Engineer: The target is a DUF1488 domain-containing protein from Parashewanella: MNQSVIFTDSLEFNTKQNTIKFTAQSMGVDIPCYISTKQLSALLNEKVEPEKAMEVAESFRFDIEEHFEEKIDAEEFDENGAVFY

The starting design is a 94-residue minibinder: SRIEELARQVVEAENDPERREALIQLFDELLERLREAKANYQAPSASPEDKERYKAIIASLNKILAELQRFINQGASQEAYEELYEAVRAFLAQ

In silico complex, binder last:
Amino acid sequence: MNQSVIFTDSLEFNTKQNTIKFTAQSMGVDIPCYISTKQLSALLNEKVEPEKAMEVAESFRFDIEEHFEEKIDAEEFDENGAVFY
Amino acid sequence: SRIEELARQVVEAENDPERREALIQLFDELLERLREAKANYQAPSASPEDKERYKAIIASLNKILAELQRFINQGASQEAYEELYEAVRAFLAQ
Repeated sequence: MNQSVIFTDSLEFNTKQNTIKFTAQSMGVDIPCYISTKQLSALLNEKVEPEKAMEVAESFRFDIEEHFEEKIDAEEFDENGAVFY
Repeated sequence: SRIEELARQVVEAENDPERREALIQLFDELLERLREAKANYQAPSASPEDKERYKAIIASLNKILAELQRFINQGASQEAYEELYEAVRAFLAQ
């Protein structure tokens, strides 16, 4: 229950890093989760241009969130507490 | 409905243990609704129109669940509990 991972509705594109940020919440604390456009291209099996990244991330949203949840459950955080796809 | 009754109990609780119990039970009930909505969204038989409806339901539930989880772990004001109750009622009215 209070250990459940909840993803909020917002997705944010970072143009400098070409990543989409998902925000997870675990135990009431936000955890930033990142997937790159290169990783989105692999999911779609075609090149994802930056201007389409948000659309592609939305279409795979629940699959991406499930992957992030698995990493959070496995405690696969970087040194800053973030999770990468 | 059970979900509306639990949301009312959060507002009307006489003490912190009663409120916490109601919050946890409400969270568990809505979490089950979220799991069902996700399963329905992913069902092979779901039409495009059904998928859009379930996506909206999932978004609403995630918003409420995130607030509940914060309240359970950090507490909240009476005002915040009342706003939660209204959000739950709005969700159920859809």

Where do they meet?

Analyst: The binder's second and third helices face the target's N-terminal stretch from Met1 to Asp9, its strand and loop from Gln25 to Gly28, and a largely acidic helix bearing Phe62. All structures and binding outcomes here are computed, not measured.

Engineer: What do the binder swaps Phe27Val and Leu31Met do?

Analyst: The candidate ranks far worse. Phe27 rests against target Met1 and Ser4, while Leu31 grazes target Ser4 and Ile6. With both replaced, no reliable complex emerges. Losing the large ring may leave a gap, though either swap could be responsible.

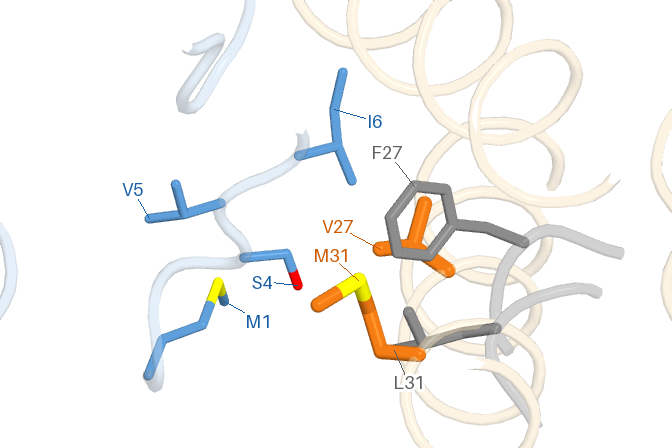
Phe27Val and Leu31Met near target Met1, Ser4 and Ile6, with old side chains gray, new ones orange and target residues blue. Throughout, dashed lines are the polar contacts of just the one model drawn; the text follows the consensus of the predictions, so the two can differ.

Engineer: How about Ile58Ala with Gln74Leu?

Analyst: That is a better predicted binder and becomes the baseline. Alanine still touches target Phe62, so a small side chain seems sufficient. Leu74 gives up a hydrogen bond to the target's Gly28 backbone, while binder Gln69 gains one to the target's Met27 backbone. The two swaps' contributions can't be separated.

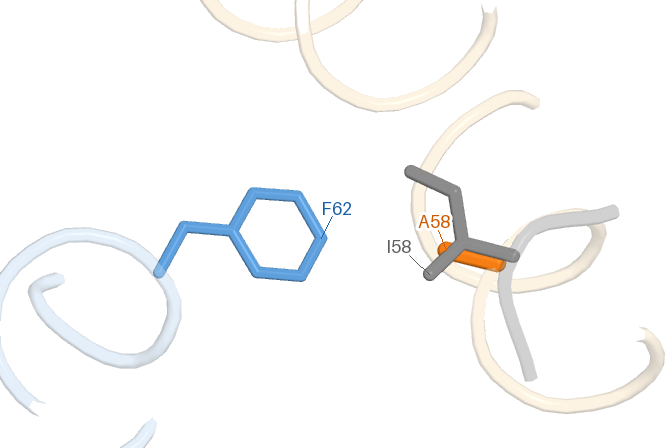
Ile58Ala beside target Phe62.

Engineer: And Gln42Lys with Ala66Leu?

Analyst: They are predicted to impair binding. Lys42 forms a salt bridge with target Glu66, and Leu66 lies against target Ile6 and Thr8, where alanine made a backbone hydrogen bond to target Gln25. However, binder Gln69 loses its bond to the target's Ser4 backbone, and binder Asn62 stops packing against target Phe7. Those losses may outweigh the gains.

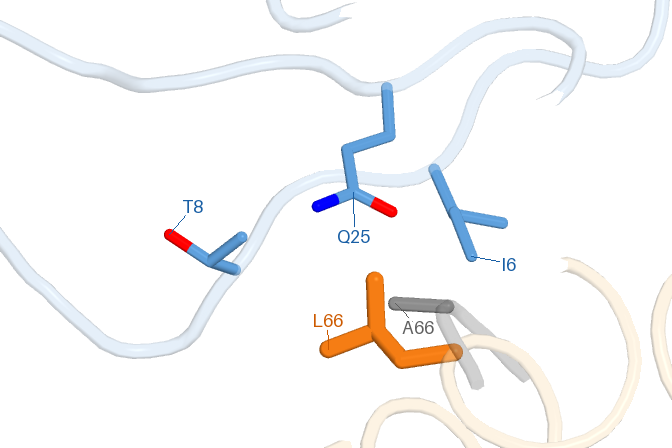
Ala66Leu near target Ile6, Thr8 and Gln25.

Engineer: What if Gln42Lys is paired with Ser77Thr?

Analyst: This ranks worse than the baseline. Gln42 skims target Asp63, but lysine finds no lasting partner here, and loop position 77 has none before or after. Lysine appears in two poorer candidates, which casts suspicion on it without isolating it.

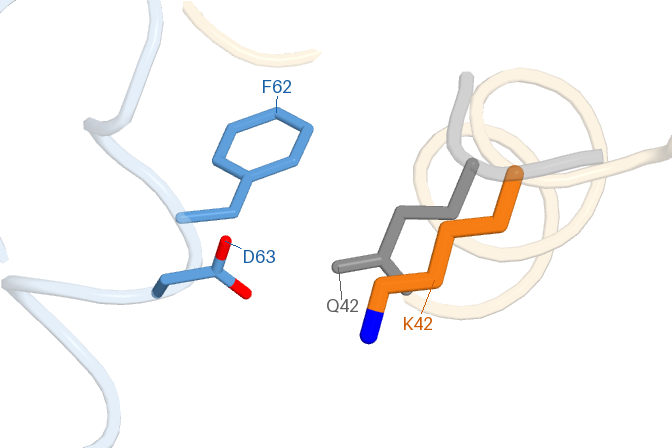
Gln42Lys near target Phe62 and Asp63.

Engineer: What comes of Tyr41Phe and Leu61Ala?

Analyst: A poorer predicted binder. Either ring at 41 meets target Phe62, and neither residue at 61 holds on to the target, so the contacts don't explain it. Trimming leucine might weaken the binder's own packing.

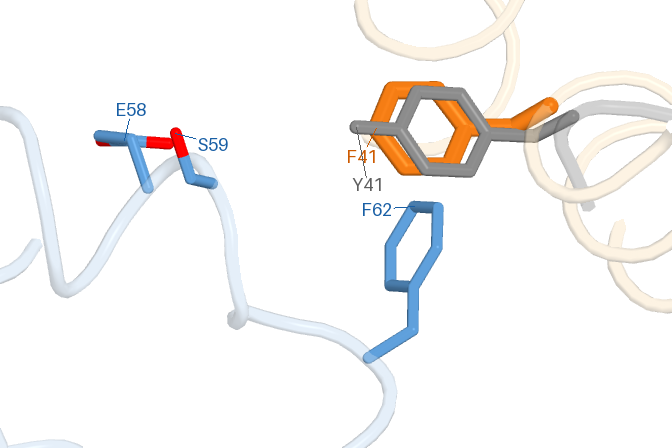
Tyr41Phe near target Glu58, Ser59 and Phe62.

Engineer: How does Gln69Leu fare?

Analyst: It is predicted to bind far more weakly, with no dependable placement on the target. Binder Gln69 hydrogen-bonds to target Gln25 and to the backbone of target Ser4, Met27 and Gly28. Leucine's side chain can neither donate nor accept such bonds, so it probably removes a link to two target segments at once.

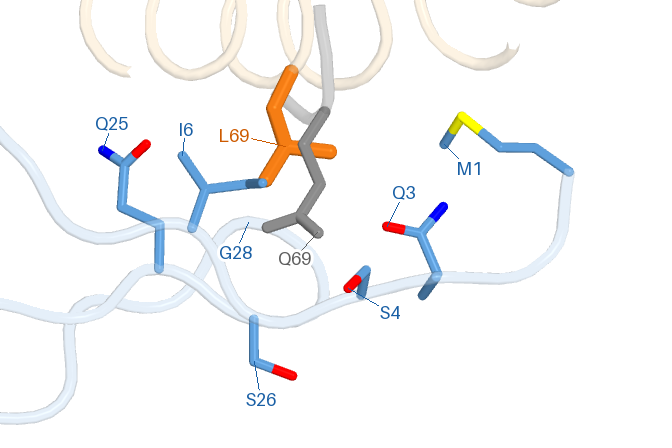
Gln69Leu among target Met1, Ser4, Gln25 and Gly28.

Engineer: Suppose Val11Ile, Tyr41Leu and Ala66Ser go in together.

Analyst: The candidate ranks far worse, and its position on the target is uncertain. In the baseline, Val11 sits away from the interface, Tyr41 meets target Phe62, and Ala66 bonds through its backbone to target Gln25. Losing the aromatic ring is one plausible cause among three.

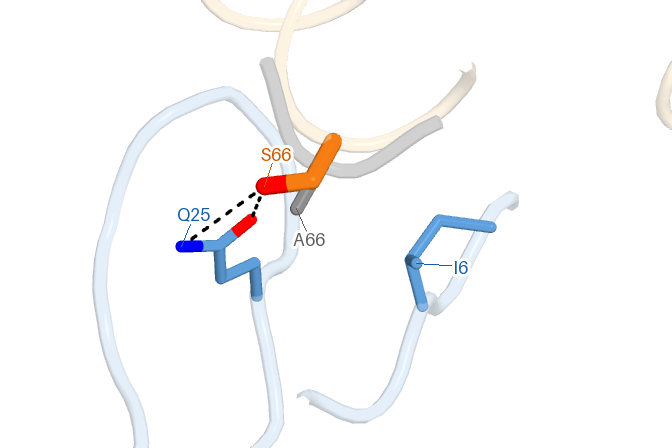
Ala66Ser near target Ile6 and Gln25.

Engineer: What about Tyr41Ser alone?

Analyst: That is predicted to impair binding. Serine hardly reaches target Phe62, and the salt bridge from binder Lys55 to target Glu58 disappears. The ring apparently covers Phe62 and helps steady the neighboring charge pair.

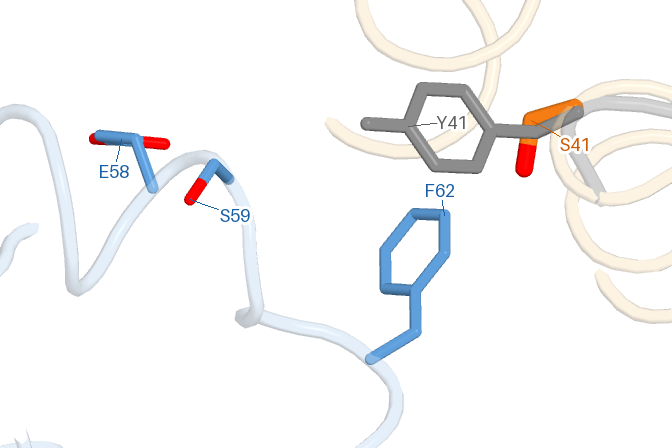
Tyr41Ser near target Glu58, Ser59 and Phe62.

Engineer: How do Asn62Ala and Asn73Leu compare with the baseline?

Analyst: They are predicted to improve binding, and both carry forward. Ala62 surrenders a hydrogen bond to the target's Phe7 backbone and keeps only glancing contact. Leu73 retains target Met27, a natural partner for a nonpolar side chain, and adds target Asn2. Binder Ile24 also reaches target Met1, and binder Gln42 bonds to target Asp63. The benefit could come from either swap or this broader resettling.

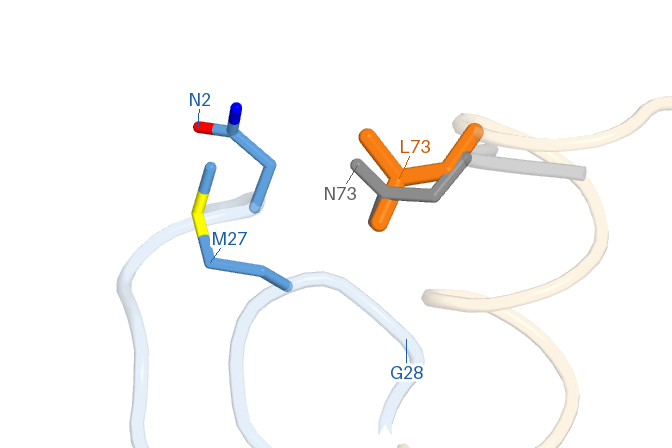
Asn73Leu near target Asn2, Met27 and Gly28.

Engineer: And Asp28Met with Lys55Asp?

Analyst: That candidate is a far poorer predicted binder, with no convincing complex. Asp28 only brushes target Met1, whereas Lys55 pairs with target Glu58. Aspartate would replace that attraction with repulsion, the likelier problem, though the methionine may contribute.

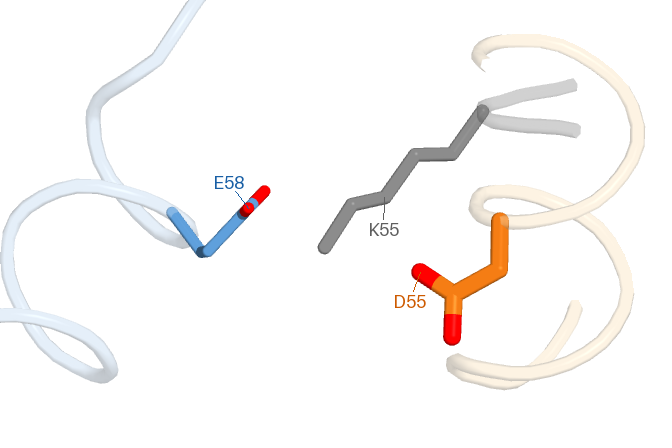
Lys55Asp beside target Glu58, with the variant laid onto the earlier design's pose.

Engineer: What happens with Tyr41Phe, Ala66Leu and Ile72Trp?

Analyst: The trio ranks better and forms the new baseline. Phe41 keeps target Phe62, Leu66 spreads over target Ile6, Thr8 and Gln25, and the broad Trp72 ring extends isoleucine's contact with target Met1 to Asn2. Binder Lys38 gains a salt bridge to target Glu69. Added nonpolar contact may be the reason. Two of these swaps appeared in poorer candidates, so a group's outcome is no verdict on each member.

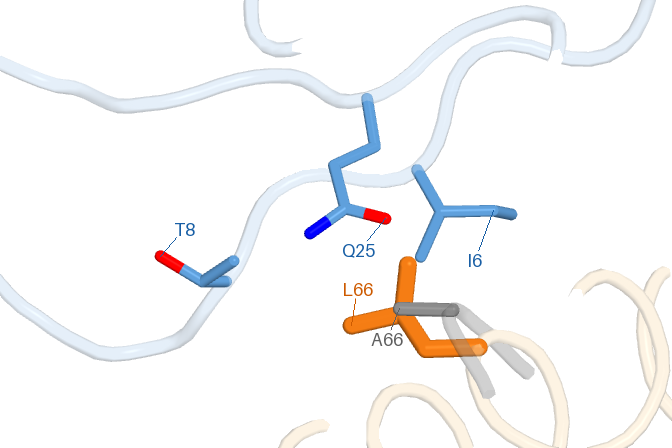
Ala66Leu near target Ile6, Thr8 and Gln25.

Engineer: What does Phe27Tyr do?

Analyst: It is predicted to bind more tightly, so the baseline takes it on. The ring stays against target Met1 and trades packing on target Ser4 for a hydrogen bond to the target's Gln3 backbone, presumably through its new hydroxyl. Binder Arg35 also bonds to that glutamine, and binder Gln69 switches a backbone bond from target Met1 to Met27. Tyrosine seems to suit a spot offering both nonpolar and polar partners.

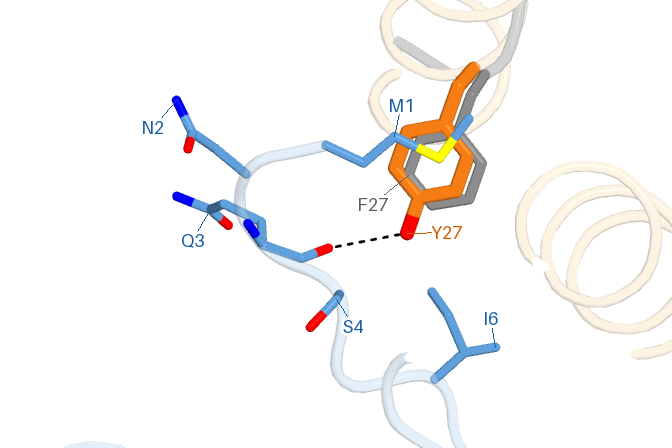
Phe27Tyr beside target Met1, Gln3 and Ser4.

Engineer: How about Phe41Leu with Ala62Ile?

Analyst: They rank far worse, leaving no trustworthy binding arrangement. Phe41 lies against target Ser59 and Phe62, while Ala62 just grazes target Ile6 and Phe7. Leucine again removes the ring at 41, and branched isoleucine may crowd the target. Either could account for it.

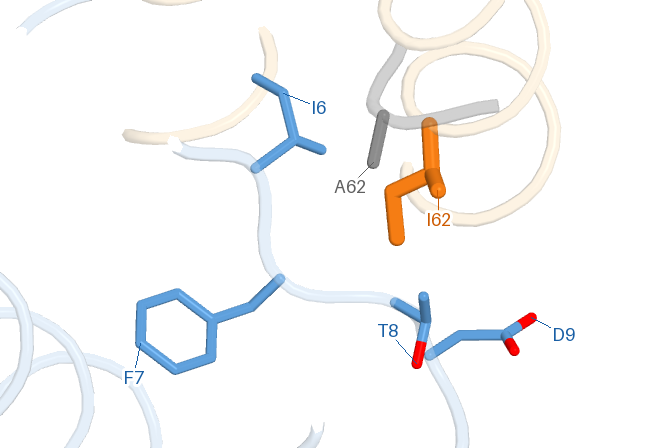
Ala62Ile near target Ile6, Phe7, Thr8 and Asp9.

Engineer: And Leu23Ile?

Analyst: Predicted binding is essentially unchanged, and the baseline keeps leucine. Both side chains make only marginal contact with target Met1, so the difference in branching probably matters little.

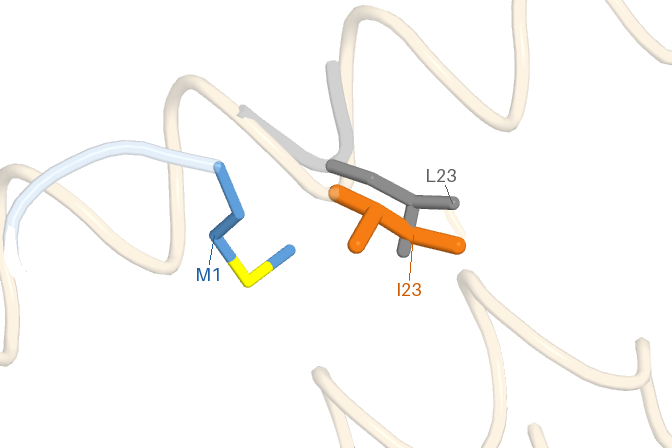
Leu23Ile near target Met1.

Engineer: What about Lys38Arg, Leu66Val and Leu73Met?

Analyst: Together they are predicted to bind much more weakly. Arg38 keeps lysine's packing on target Phe62 and its salt bridges to target Glu65 and Glu69. Val66 still meets target Ile6 and Gln25, and Met73 still meets target Met27. Binder Gln42 even gains a bond to target Glu66. The contacts leave this drop unexplained.

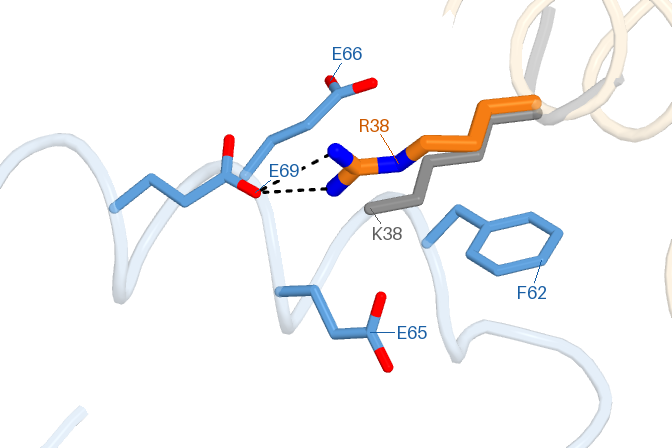
Lys38Arg near target Phe62, Glu65, Glu66 and Glu69.

Engineer: How does Leu73Thr do?

Analyst: It ranks worse. Threonine still touches target Met27, but the bond from binder Arg35 to target Gln3 is lost. A shorter, more polar side chain may cover the methionine less well and let the interface shift.

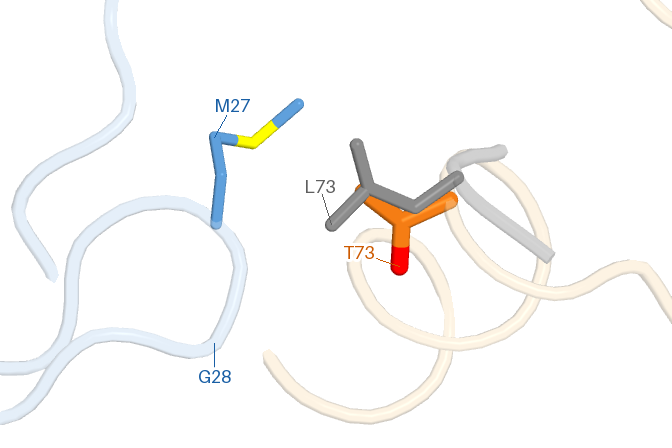
Leu73Thr near target Met27 and Gly28.

Engineer: Which design comes out best overall?

Analyst: The baseline carrying Phe27Tyr, Tyr41Phe, Ile58Ala, Asn62Ala, Ala66Leu, Ile72Trp, Asn73Leu and Gln74Leu. It is a far better predicted binder than the start, with a confidently modelled interface.

Its sequence is: SRIEELARQVVEAENDPERREALIQLYDELLERLREAKANFQAPSASPEDKERYKAIAASLAKILLELQRFWLLGASQEAYEELYEAVRAFLAQ

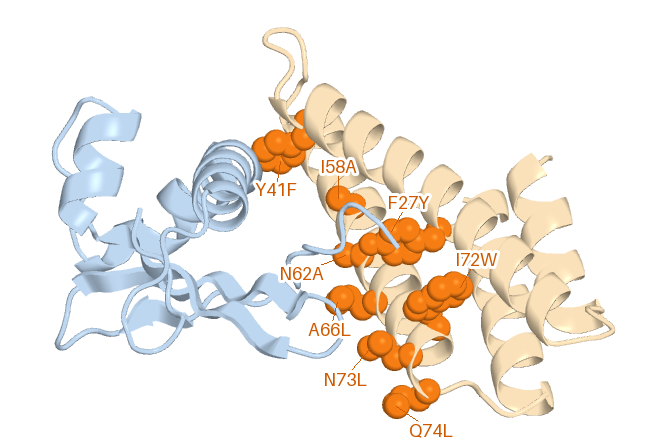
The whole final complex, with the target pale blue, the binder pale orange and side chains that differ from the start as orange spheres.

Engineer: So what does this target want from a binder?

Analyst: The predictions favor nonpolar cover backed by well-placed polar groups. Single swaps give the clearest evidence: glutamine at binder 69 for the target's exposed backbone, tyrosine at 27 for target Met1 and Gln3, an aromatic ring at 41 against target Phe62, and leucine over threonine at 73 against target Met27.

With less direct support, they favor lysines at binder 38 and 55 facing the target's glutamates, Arg35 and Gln42 as hydrogen-bonding partners, and alanines at 58 and 62. Binder Leu65 and Leu66 cover target Ile6, and Trp72 covers target Met1.

They disfavor leucine at binder 69 and serine at 41. Valine at 27, leucine at 41, lysine at 42, aspartate at 55 and isoleucine at 62 also look best avoided, though each appears only alongside other swaps.